Biochemist: What surface of the target does this antibody Fv cover? The target is emfourin, a protealysin inhibitor from an unclassified Frankia.

Target: MRVELERSGGFAGLTLRAVLDTDQLPPDQARKTEAALNTIRWDDQPPSPKGADYYQYQLTVTDPTGRQRSTTLYEPQIPTTLRPLLHQLVARGQLSS

Starting design: VH: DVQLQESGPGLVKPSQSLSLTCSVTGYSISLGYLKNWIRQFPGNKLEWMGYILNERIIKYNPSLKNRVSITRDTSKNQFFLKLNSVTAEDTARYYCTRYEGYNPYWGQGTLVTVSA VL: DIVMTQSQKFMSTSVGDRVSITCKASQNVGNRLAWYQQKPGQSPKLLIYSASSRATGVPDRFTGSGSGTDFTLTINNMKSEDLADYFCQQLHSLPETFGAGTKLELK

Predicted structure:
């Protein structure tokens, strides 16, 4: 599956974009990534907390059949189980204005 | 609570290198936030020196003419400034900062004097 | 480099006044502008980000306005604790650059 991140809303006005294909991961890491993504409530968007004070994380997942799901999370709303995935995505990311 | 604290020698001789450490508590610097060095000259002028996100994403002020490097050590939760070939014009108060969302955190600054 | 110009280095004022501090960018910076307050012996403190948004804990008497190249920080009902240096910063293009500052003084 293909995982795309867009992080925006920071003081410096930069957008971070990253892409990860779980088919390119070791099988154990791919399984953990997919399990973490299944903890997301894709149909339940909580309200923005103090939206101006936090980065916004937009995740888009495309499965092998081409079906897409997306969600927007603010930093306080990020489940602990997703933090390793987001760290990995940020480490692969590119910054743009 | 996030805290940043600068440390390093307060006096550096001309032509030597200035080396500073920013020690961070309250969060892990391996998280993807911009970590900056900013200096303030006598007369209050502020100059952005550069930032590091991680080892792939580092930017410097071109005015420093490749004299500057910024690095980090995630195992110590520290990031560093090195400024080579200093002159008296590099005398300033040096701040480490971190941008997080819309909340820049500043250290208290450390004075570095470049004098013979 | 984008040059940030604060044309008045000093401004004399009195408690209760409305004070307006200006900052002009040499190029369009959109709304990517911040204002800082700095008191002697302290690091800069963020007042305004994104040209007009107040940072958390900043009193309502501080307002930011403008976009593009011309920006204003306004202090309504000036108080003695507002005597400080004020700096603008653009975050539109690297290198990030600051104005030279405006010092508020009592008349």
């Amino acid at each position: 599956m293909r995982v795309e991140l867009e992080r925006s809303g920071g003081f410096a006005g930069l957008t971070l974009r990253a892409v990860l294909d779980t088919d390119q991961l070791p099988p154990d890491q791919a399984r953990k990534t997919e399990a973490a993504l299944n903890t997301i409530r894709w149909d339940d968007q909580p309200p923005s907390p103090k939206g101006a004070d936090y980065y916004q994380y937009q995740l888009t997942v495309t499965d092998p059949t081409g079906r897409q799901r997306s969600t927007t999370l603010y930093e306080p709303q990020i489940p602990t189980t997703l933090r390793p995935l987001l760290h990995q995505l940020v480490a692969r990311g590119q910054l743009s204005s | 609570d996030v805290q940043l604290q600068e440390s390093g020698p307060g006096l550096v001789k001309p032509s030597q290198s200035l080396s500073l450490t920013c020690s961070v508590t309250g969060y892990s610097i391996s998280l993807g936030y911009l970590k900056n060095w900013i200096r303030q000259f006598p007369g209050n002028k502020l100059e952005w020196m550069g930032y590091i996100l991680n080892e792939r994403i580092i930017k410097y002020n071109p005015s420093l003419k490749n004299r500057v490097s910024i690095t980090r050590d995630t195992s110590k939760n520290q990031f560093f400034l090195k400024l080579n070939s200093v002159t008296a014009e590099d005398t300033a108060r040096y701040y480490c900062t971190r941008y997080e969302g819309y909340n820049p955190y500043w250290g208290q600054g450390t004075l570095v004097t470049v004098s013979a | 480099d984008i040059v940030m110009t604060q044309s008045q280095k000093f401004m004399s004022t009195s408690v209760g006044d409305r004070v307006s501090i200006t900052c002009k960018a040499s190029q369009n910076v959109g709304n990517r502008l911040a204002w800082y307050q700095q008191k002697p012996g302290q690091s800069p403190k963020l007042l305004i980000y994104s040209a007009s948004s107040r940072a958390t804990g900043v009193p309502d008497r501080f307002t930011g306005s403008g976009s593009g190249t011309d920006f204003t920080l306004t202090i309504n009902n000036m108080k003695s604790e507002d005597l400080a240096d004020y700096f603008c910063q653009q975050l539109h293009s690297l290198p990030e650059t600051f104005g030279a500052g405006t010092k508020l003084e009592l008349k």

Structural biologist: It covers the loop from Gly9 to Leu14, a patch around Asp53 and Tyr55, and a helix leading toward Leu95. All structures and outcomes here are computed, not measured. Numbering runs sequentially along each chain, and residues without a heavy-chain or light-chain label are the target's.

Biochemist: Light-chain Leu91, in CDR-L3, rests against Phe11 and Ala12. Is the Leu91Ala variant a better binder?

Structural biologist: No, it's predicted to be far poorer, with no reliable binding pose. Alanine probably leaves a hollow beside Phe11.

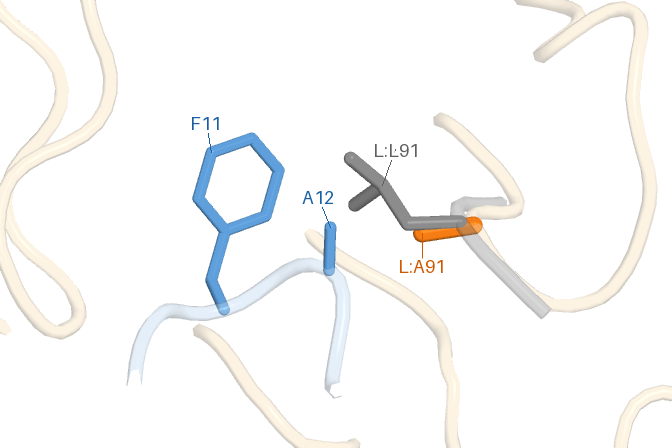
Light-chain Leu91Ala near Phe11 and Ala12, with the old side chain gray, the new one orange and target residues blue. The close-ups each come from a single predicted structure, whose polar contacts are dashed; the discussion ignores those that don't recur across predictions.

Biochemist: Heavy-chain Leu34 grazes Ala12, Leu14 and Leu95, and light-chain Arg32 lies against Gly13. Do Leu34Asn and Arg32Ser together improve or spoil binding?

Structural biologist: They're predicted to spoil it badly. No convincing pose emerges, and either change could be responsible.

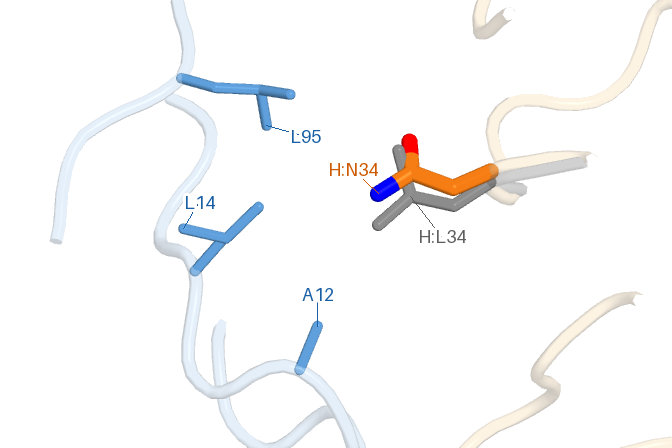
Heavy-chain Leu34Asn, overlaid on the earlier pose, with Ala12, Leu14 and Leu95.

Biochemist: Heavy-chain Tyr102, in CDR-H3, contacts Gly9, Gly10, Phe11, Ala52 and Asp53. Tighter or looser after Tyr102Leu?

Structural biologist: Neither, really, in the model. Leucine touches Asp53 and forms a backbone hydrogen bond with it, perhaps offsetting the lost contacts. The tyrosine stays.

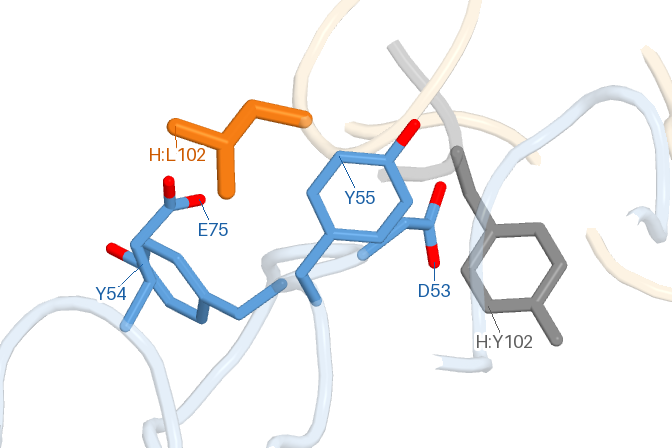
Heavy-chain Tyr102Leu in the new pose, with Asp53, Tyr54, Tyr55 and Glu75.

Biochemist: Heavy-chain Arg56 leans on Arg92 and hydrogen-bonds to the backbone of Ala91, Arg92 and Gly93. Light-chain Tyr49 touches Phe11. Does Arg56Leu with Tyr49Trp make a better binder?

Structural biologist: No, a much poorer one is predicted, without a dependable pose. Leucine's side chain cannot hydrogen-bond, and tryptophan may crowd Phe11, but the effects can't be separated.

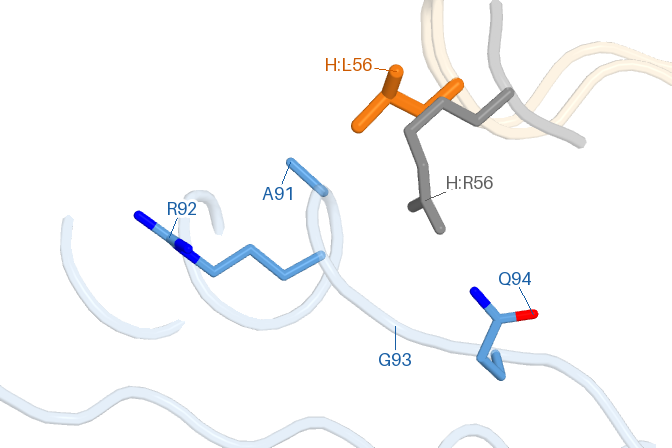
Heavy-chain Arg56Leu beside Ala91, Arg92, Gly93 and Gln94.

Biochemist: Light-chain Ala34 also touches Phe11. Does Ala34Leu help or hurt?

Structural biologist: It's predicted to hurt. Leucine still meets Phe11, and heavy-chain Asn54 gains a hydrogen bond to Val90's backbone, but the space around Phe11 probably suits something smaller.

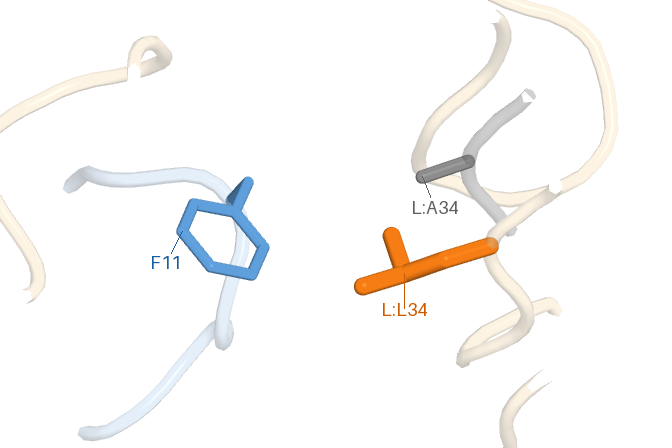
Light-chain Ala34Leu beside Phe11.

Biochemist: Back to heavy-chain Leu34, near Leu14, and light-chain Arg32, on Gly13. Tighter or looser with Leu34Phe and Arg32Phe?

Structural biologist: Far looser by prediction, with no trustworthy pose. Aromatic replacements fare as badly as the small polar pair, though which position matters is unresolved.

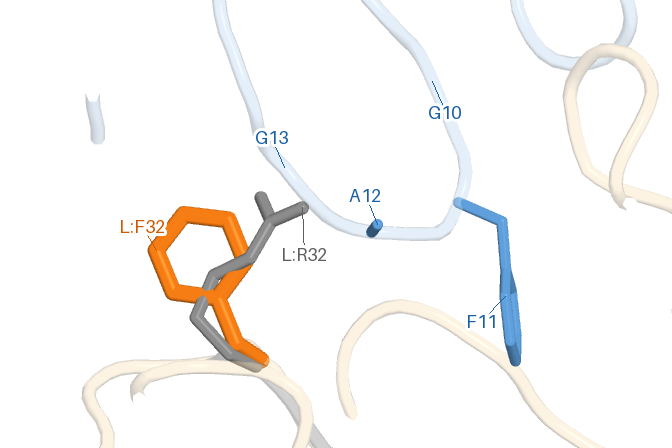
Light-chain Arg32Phe, overlaid on the earlier pose, with Gly10 through Gly13.

Biochemist: Heavy-chain Ile29 has no steady contact, while heavy-chain Arg56 binds the backbone around Arg92. Does Ile29Asp with Arg56Tyr beat the starting design?

Structural biologist: Yes, it's the better predicted binder and becomes the best design so far. The new residues hardly explain why: the aspartate has no steady partner and the tyrosine only brushes Ala91. Elsewhere, heavy-chain Glu100 is no longer close to Glu75, possibly easing repulsion, and light-chain Gln89 reaches Phe11. Heavy-chain Tyr102 trades its Phe11 contact for a backbone bond with Asp53.

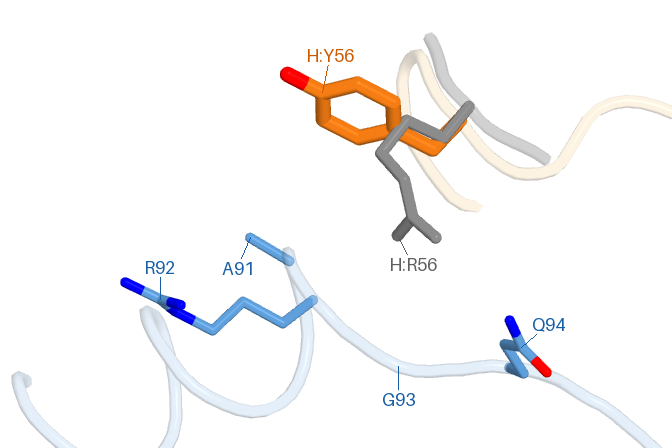
Heavy-chain Arg56Tyr beside Ala91, Arg92, Gly93 and Gln94.

Biochemist: Does Leu91Ile, at the light-chain position touching Phe11 and Ala12, improve or spoil binding?

Structural biologist: It's expected to spoil it. Isoleucine keeps Phe11 but loses Ala12. It matches leucine in size but branches nearer the backbone, so shape seems to matter.

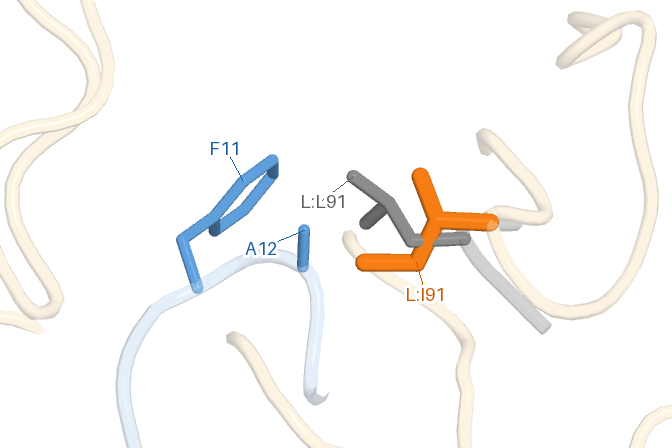
Light-chain Leu91Ile with Phe11 and Ala12.

Biochemist: Heavy-chain Leu53, in CDR-H2, sits against Leu95. Tighter or looser after Leu53Phe?

Structural biologist: Tighter in the model, so it's carried forward. The ring reaches Leu16 and Val90 as well as Leu95, likely filling that hydrophobic patch more completely. Heavy-chain Leu31 also gains Tyr57 and His87, and heavy-chain Asp29 gains a backbone hydrogen bond to Arg83.

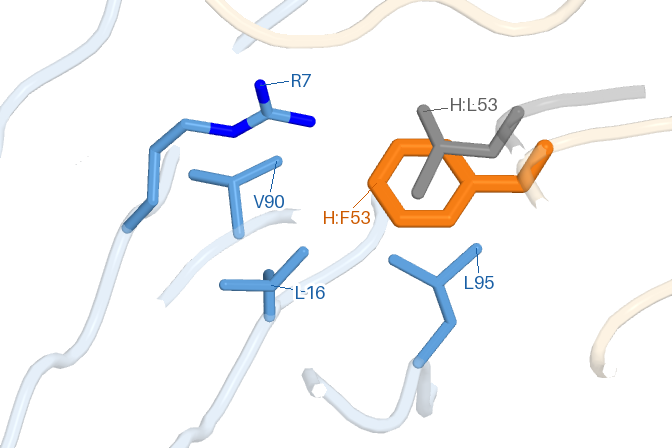
Heavy-chain Leu53Phe among Arg7, Leu16, Val90 and Leu95.

Biochemist: Heavy-chain Tyr102 now contacts Gly9, Gly10, Asp53 and Tyr54, and hydrogen-bonds to Gly10's backbone. Is Tyr102His better than the best design so far?

Structural biologist: No, it's predicted to be poorer. Histidine holds only Asp53, and heavy-chain Leu34 and Tyr51 lose Leu14. Leucine also held only Asp53 without a penalty in the starting design, so contacts alone don't explain this.

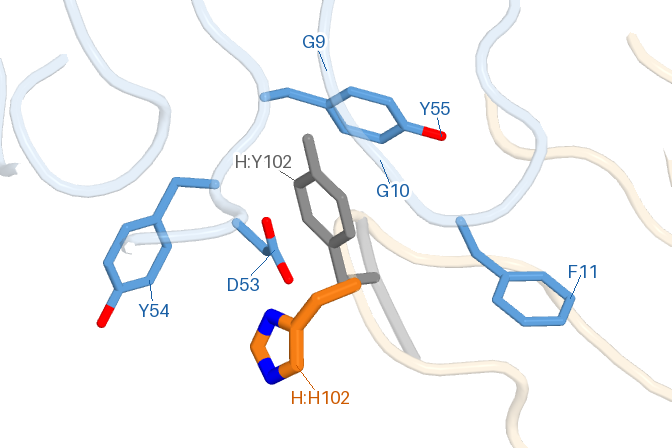
Heavy-chain Tyr102His with Gly9 through Phe11 and Asp53 through Tyr55.

Biochemist: Light-chain Leu91 still touches Phe11 and Ala12. Does Leu91Phe help or hurt?

Structural biologist: It hurts greatly in the prediction. Phe11 remains in contact but Ala12 is lost, and heavy-chain Leu31 leaves Tyr57 and His87. The bulkier ring probably shifts the whole fit.

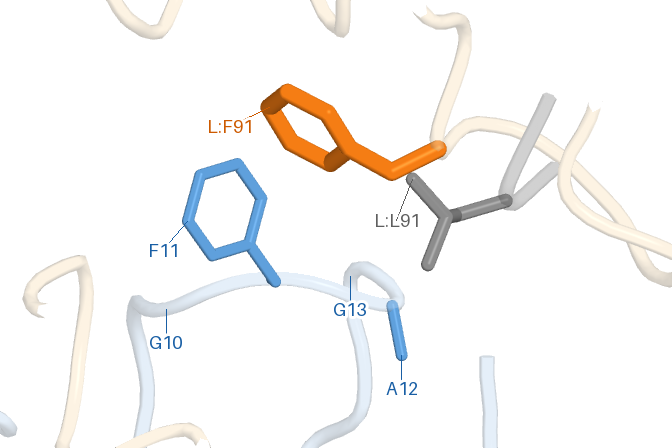
Light-chain Leu91Phe with Gly10 through Gly13.

Biochemist: Heavy-chain Gly101 shares a backbone hydrogen bond with Phe11, and heavy-chain Tyr102 spans Gly10 and Asp53. Tighter or looser with Gly101Ala and Tyr102Arg?

Structural biologist: Looser, as modelled. Alanine keeps the bond and adds Tyr54 and Tyr55, but arginine merely skims Asp53 despite their opposite charges. Light-chain Gln89 also loses Phe11. Neither change can be blamed alone.

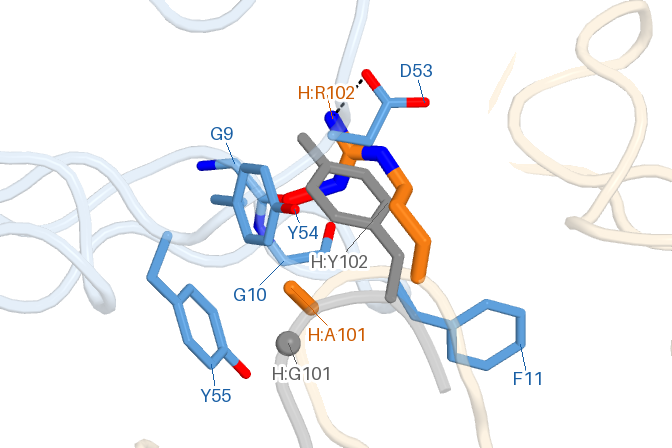
Heavy-chain Gly101Ala and Tyr102Arg with Gly9 through Phe11 and Asp53 through Tyr55.

Biochemist: In CDR-H1, heavy-chain Ser30 grazes Glu75, and heavy-chain Leu31 contacts Tyr57, Arg83, Leu86 and His87. Does Ser30Phe with Leu31Met make a better binder?

Structural biologist: No, it's predicted to be on par, so neither is kept. Phenylalanine takes over Arg83 and His87, while methionine touches Tyr57 and Glu75 and bonds to Arg7 through the backbone. The pair seems mostly to redistribute contacts.

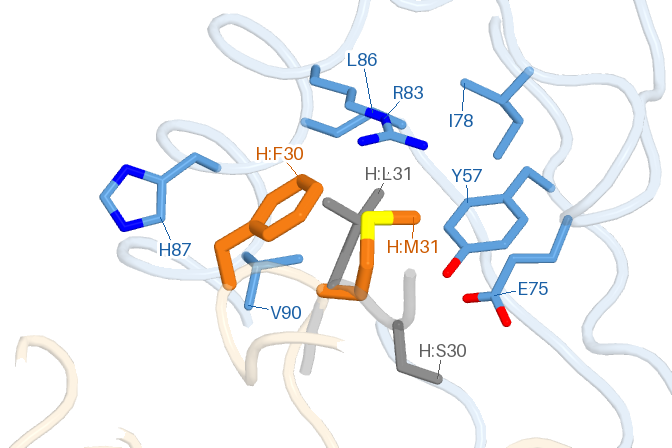
Heavy-chain Ser30Phe and Leu31Met near Tyr57, Glu75, Arg83, Leu86 and His87.

Biochemist: Heavy-chain Pro104 lies against Phe11. Does Pro104Trp improve or spoil binding?

Structural biologist: It's computed to spoil it severely. Tryptophan still touches Phe11, but light-chain Arg32 loses Gly13, light-chain Tyr49 loses Asp53, and heavy-chain Tyr51 loses Leu14. Its bulk likely distorts the pocket.

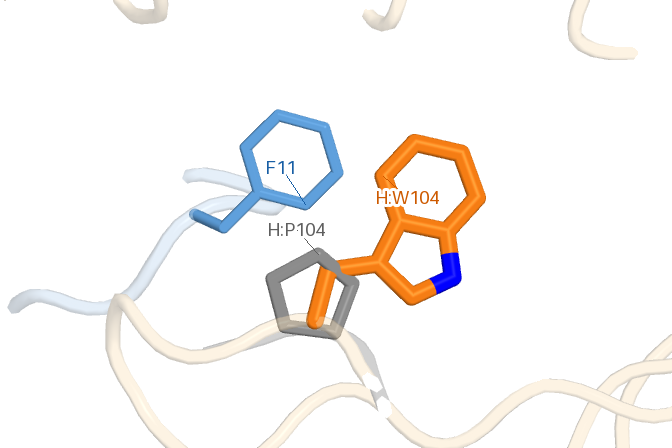
Heavy-chain Pro104Trp beside Phe11.

Biochemist: Heavy-chain Leu31 nestles by Tyr57, Arg83, Leu86 and His87, and heavy-chain Asn54 skims Val90, Ala91 and Gly93. Tighter or looser with Leu31Trp and Asn54Tyr?

Structural biologist: Much looser by prediction. Yet tryptophan adds Ile78 and a backbone bond to Arg7, and the new tyrosine settles on Val90 and Ala91. Heavy-chain Asp29 loses its bond to Arg83, but the contacts don't account for so large a drop.

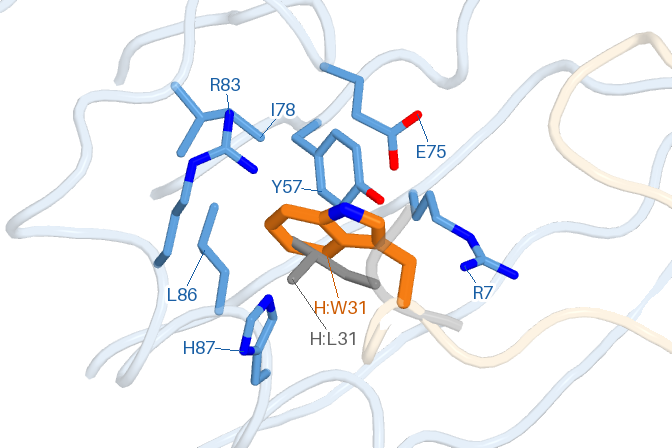
Heavy-chain Leu31Trp among Arg7, Tyr57, Ile78, Arg83, Leu86 and His87.

Biochemist: Heavy-chain Leu34 now rests on Leu14. Is the Leu34Arg variant a better binder?

Structural biologist: No, it's predicted to be far poorer. Arginine only brushes Ala12 and Leu14, and heavy-chain Tyr51 loses Leu14. A long, charged side chain probably fits badly in this nonpolar spot.

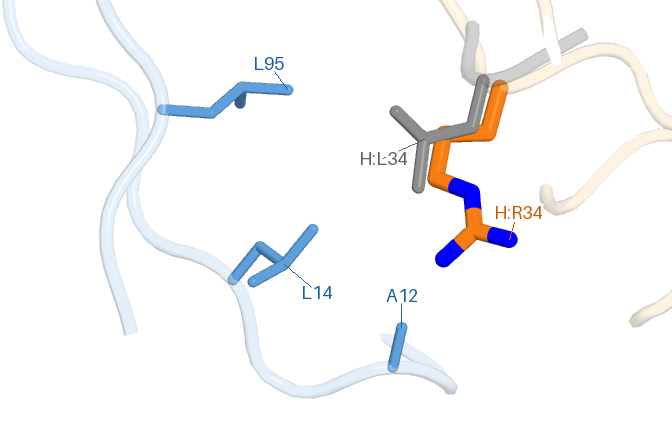
Heavy-chain Leu34Arg with Ala12, Leu14 and Leu95.

Biochemist: Heavy-chain Tyr56 has no steady contact at this point. Does Tyr56Arg help or hurt?

Structural biologist: It's predicted to help, giving a new best design so far. The restored arginine again lies on Arg92 and hydrogen-bonds to the backbone of Ala91, Arg92 and Gly93. It probably suits the carbonyl oxygens exposed where the helix ends. This hints that the earlier paired gain came from heavy-chain Ile29Asp, though that change is never tried alone.

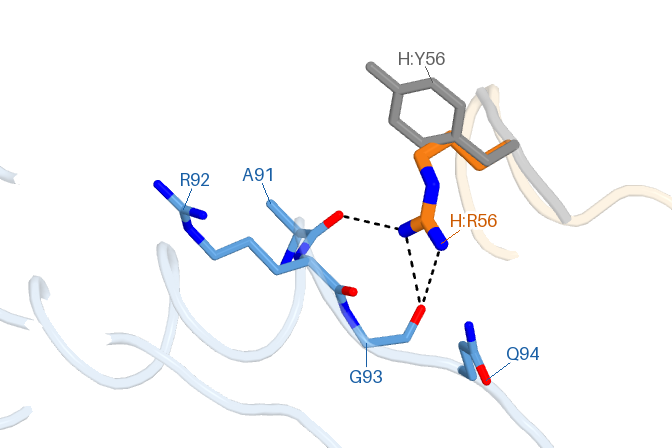
Heavy-chain Tyr56Arg beside Ala91, Arg92, Gly93 and Gln94.

Biochemist: Heavy-chain Tyr102 touches Gly9, Gly10 and Asp53, and bonds to Gly10's backbone. Tighter or looser after Tyr102Ser?

Structural biologist: Looser, in the model. Serine keeps only Asp53, with a backbone bond. Since leucine is tolerated earlier, a sizeable, largely nonpolar side chain may be what counts.

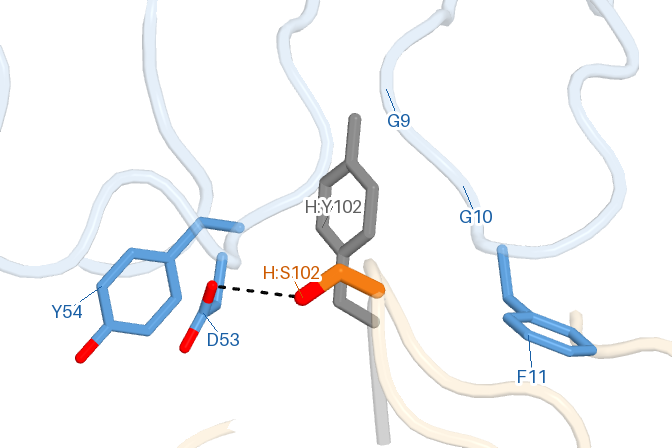
Heavy-chain Tyr102Ser with Gly9 through Phe11, Asp53 and Tyr54.

Biochemist: Which design is best overall?

Structural biologist: The one carrying heavy-chain Ile29Asp and Leu53Phe, with heavy-chain Arg56 restored. It's predicted to bind far better than the start, with a confidently modelled interface.

Final design: VH: DVQLQESGPGLVKPSQSLSLTCSVTGYSDSLGYLKNWIRQFPGNKLEWMGYIFNERIIKYNPSLKNRVSITRDTSKNQFFLKLNSVTAEDTARYYCTRYEGYNPYWGQGTLVTVSA VL: DIVMTQSQKFMSTSVGDRVSITCKASQNVGNRLAWYQQKPGQSPKLLIYSASSRATGVPDRFTGSGSGTDFTLTINNMKSEDLADYFCQQLHSLPETFGAGTKLELK

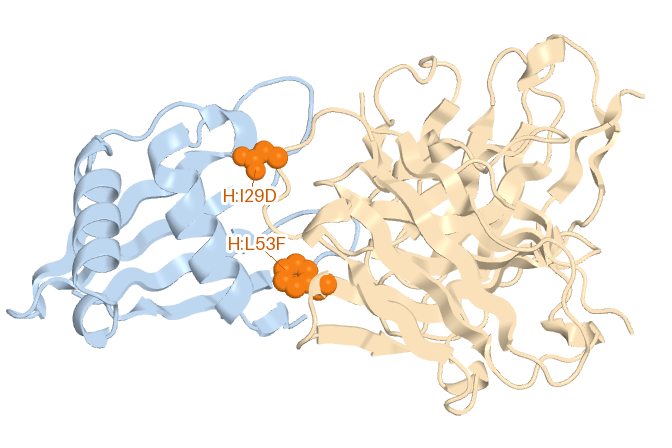
The final complex, with the target pale blue, the binder pale orange and side chains that differ from the start as orange spheres.

Biochemist: So what does this target want from a binder?

Structural biologist: The predictions favor a close-fitting pocket for Phe11, lined by light-chain Ala34, Leu46, Tyr49, Gln89 and Leu91 and heavy-chain Tyr99 and Pro104, with heavy-chain Gly101 supplying a backbone bond. They disfavor extra bulk at light-chain 34 and heavy-chain 104, and every replacement tried for light-chain Leu91.

Around that pocket, they favor heavy-chain leucine at 34 against Leu14, and tyrosine, or possibly leucine, at 102. Toward the helix, they favor heavy-chain phenylalanine at 53 for the hydrophobic patch and arginine at 56 for the exposed backbone. Aspartate at heavy-chain 29, which forms a salt bridge with Arg83 and a hydrogen bond to His87 in the final model, probably helps too. Avoid a charge beside Leu14, smaller polar residues at heavy-chain 102, and assuming that more contacts mean tighter predicted binding.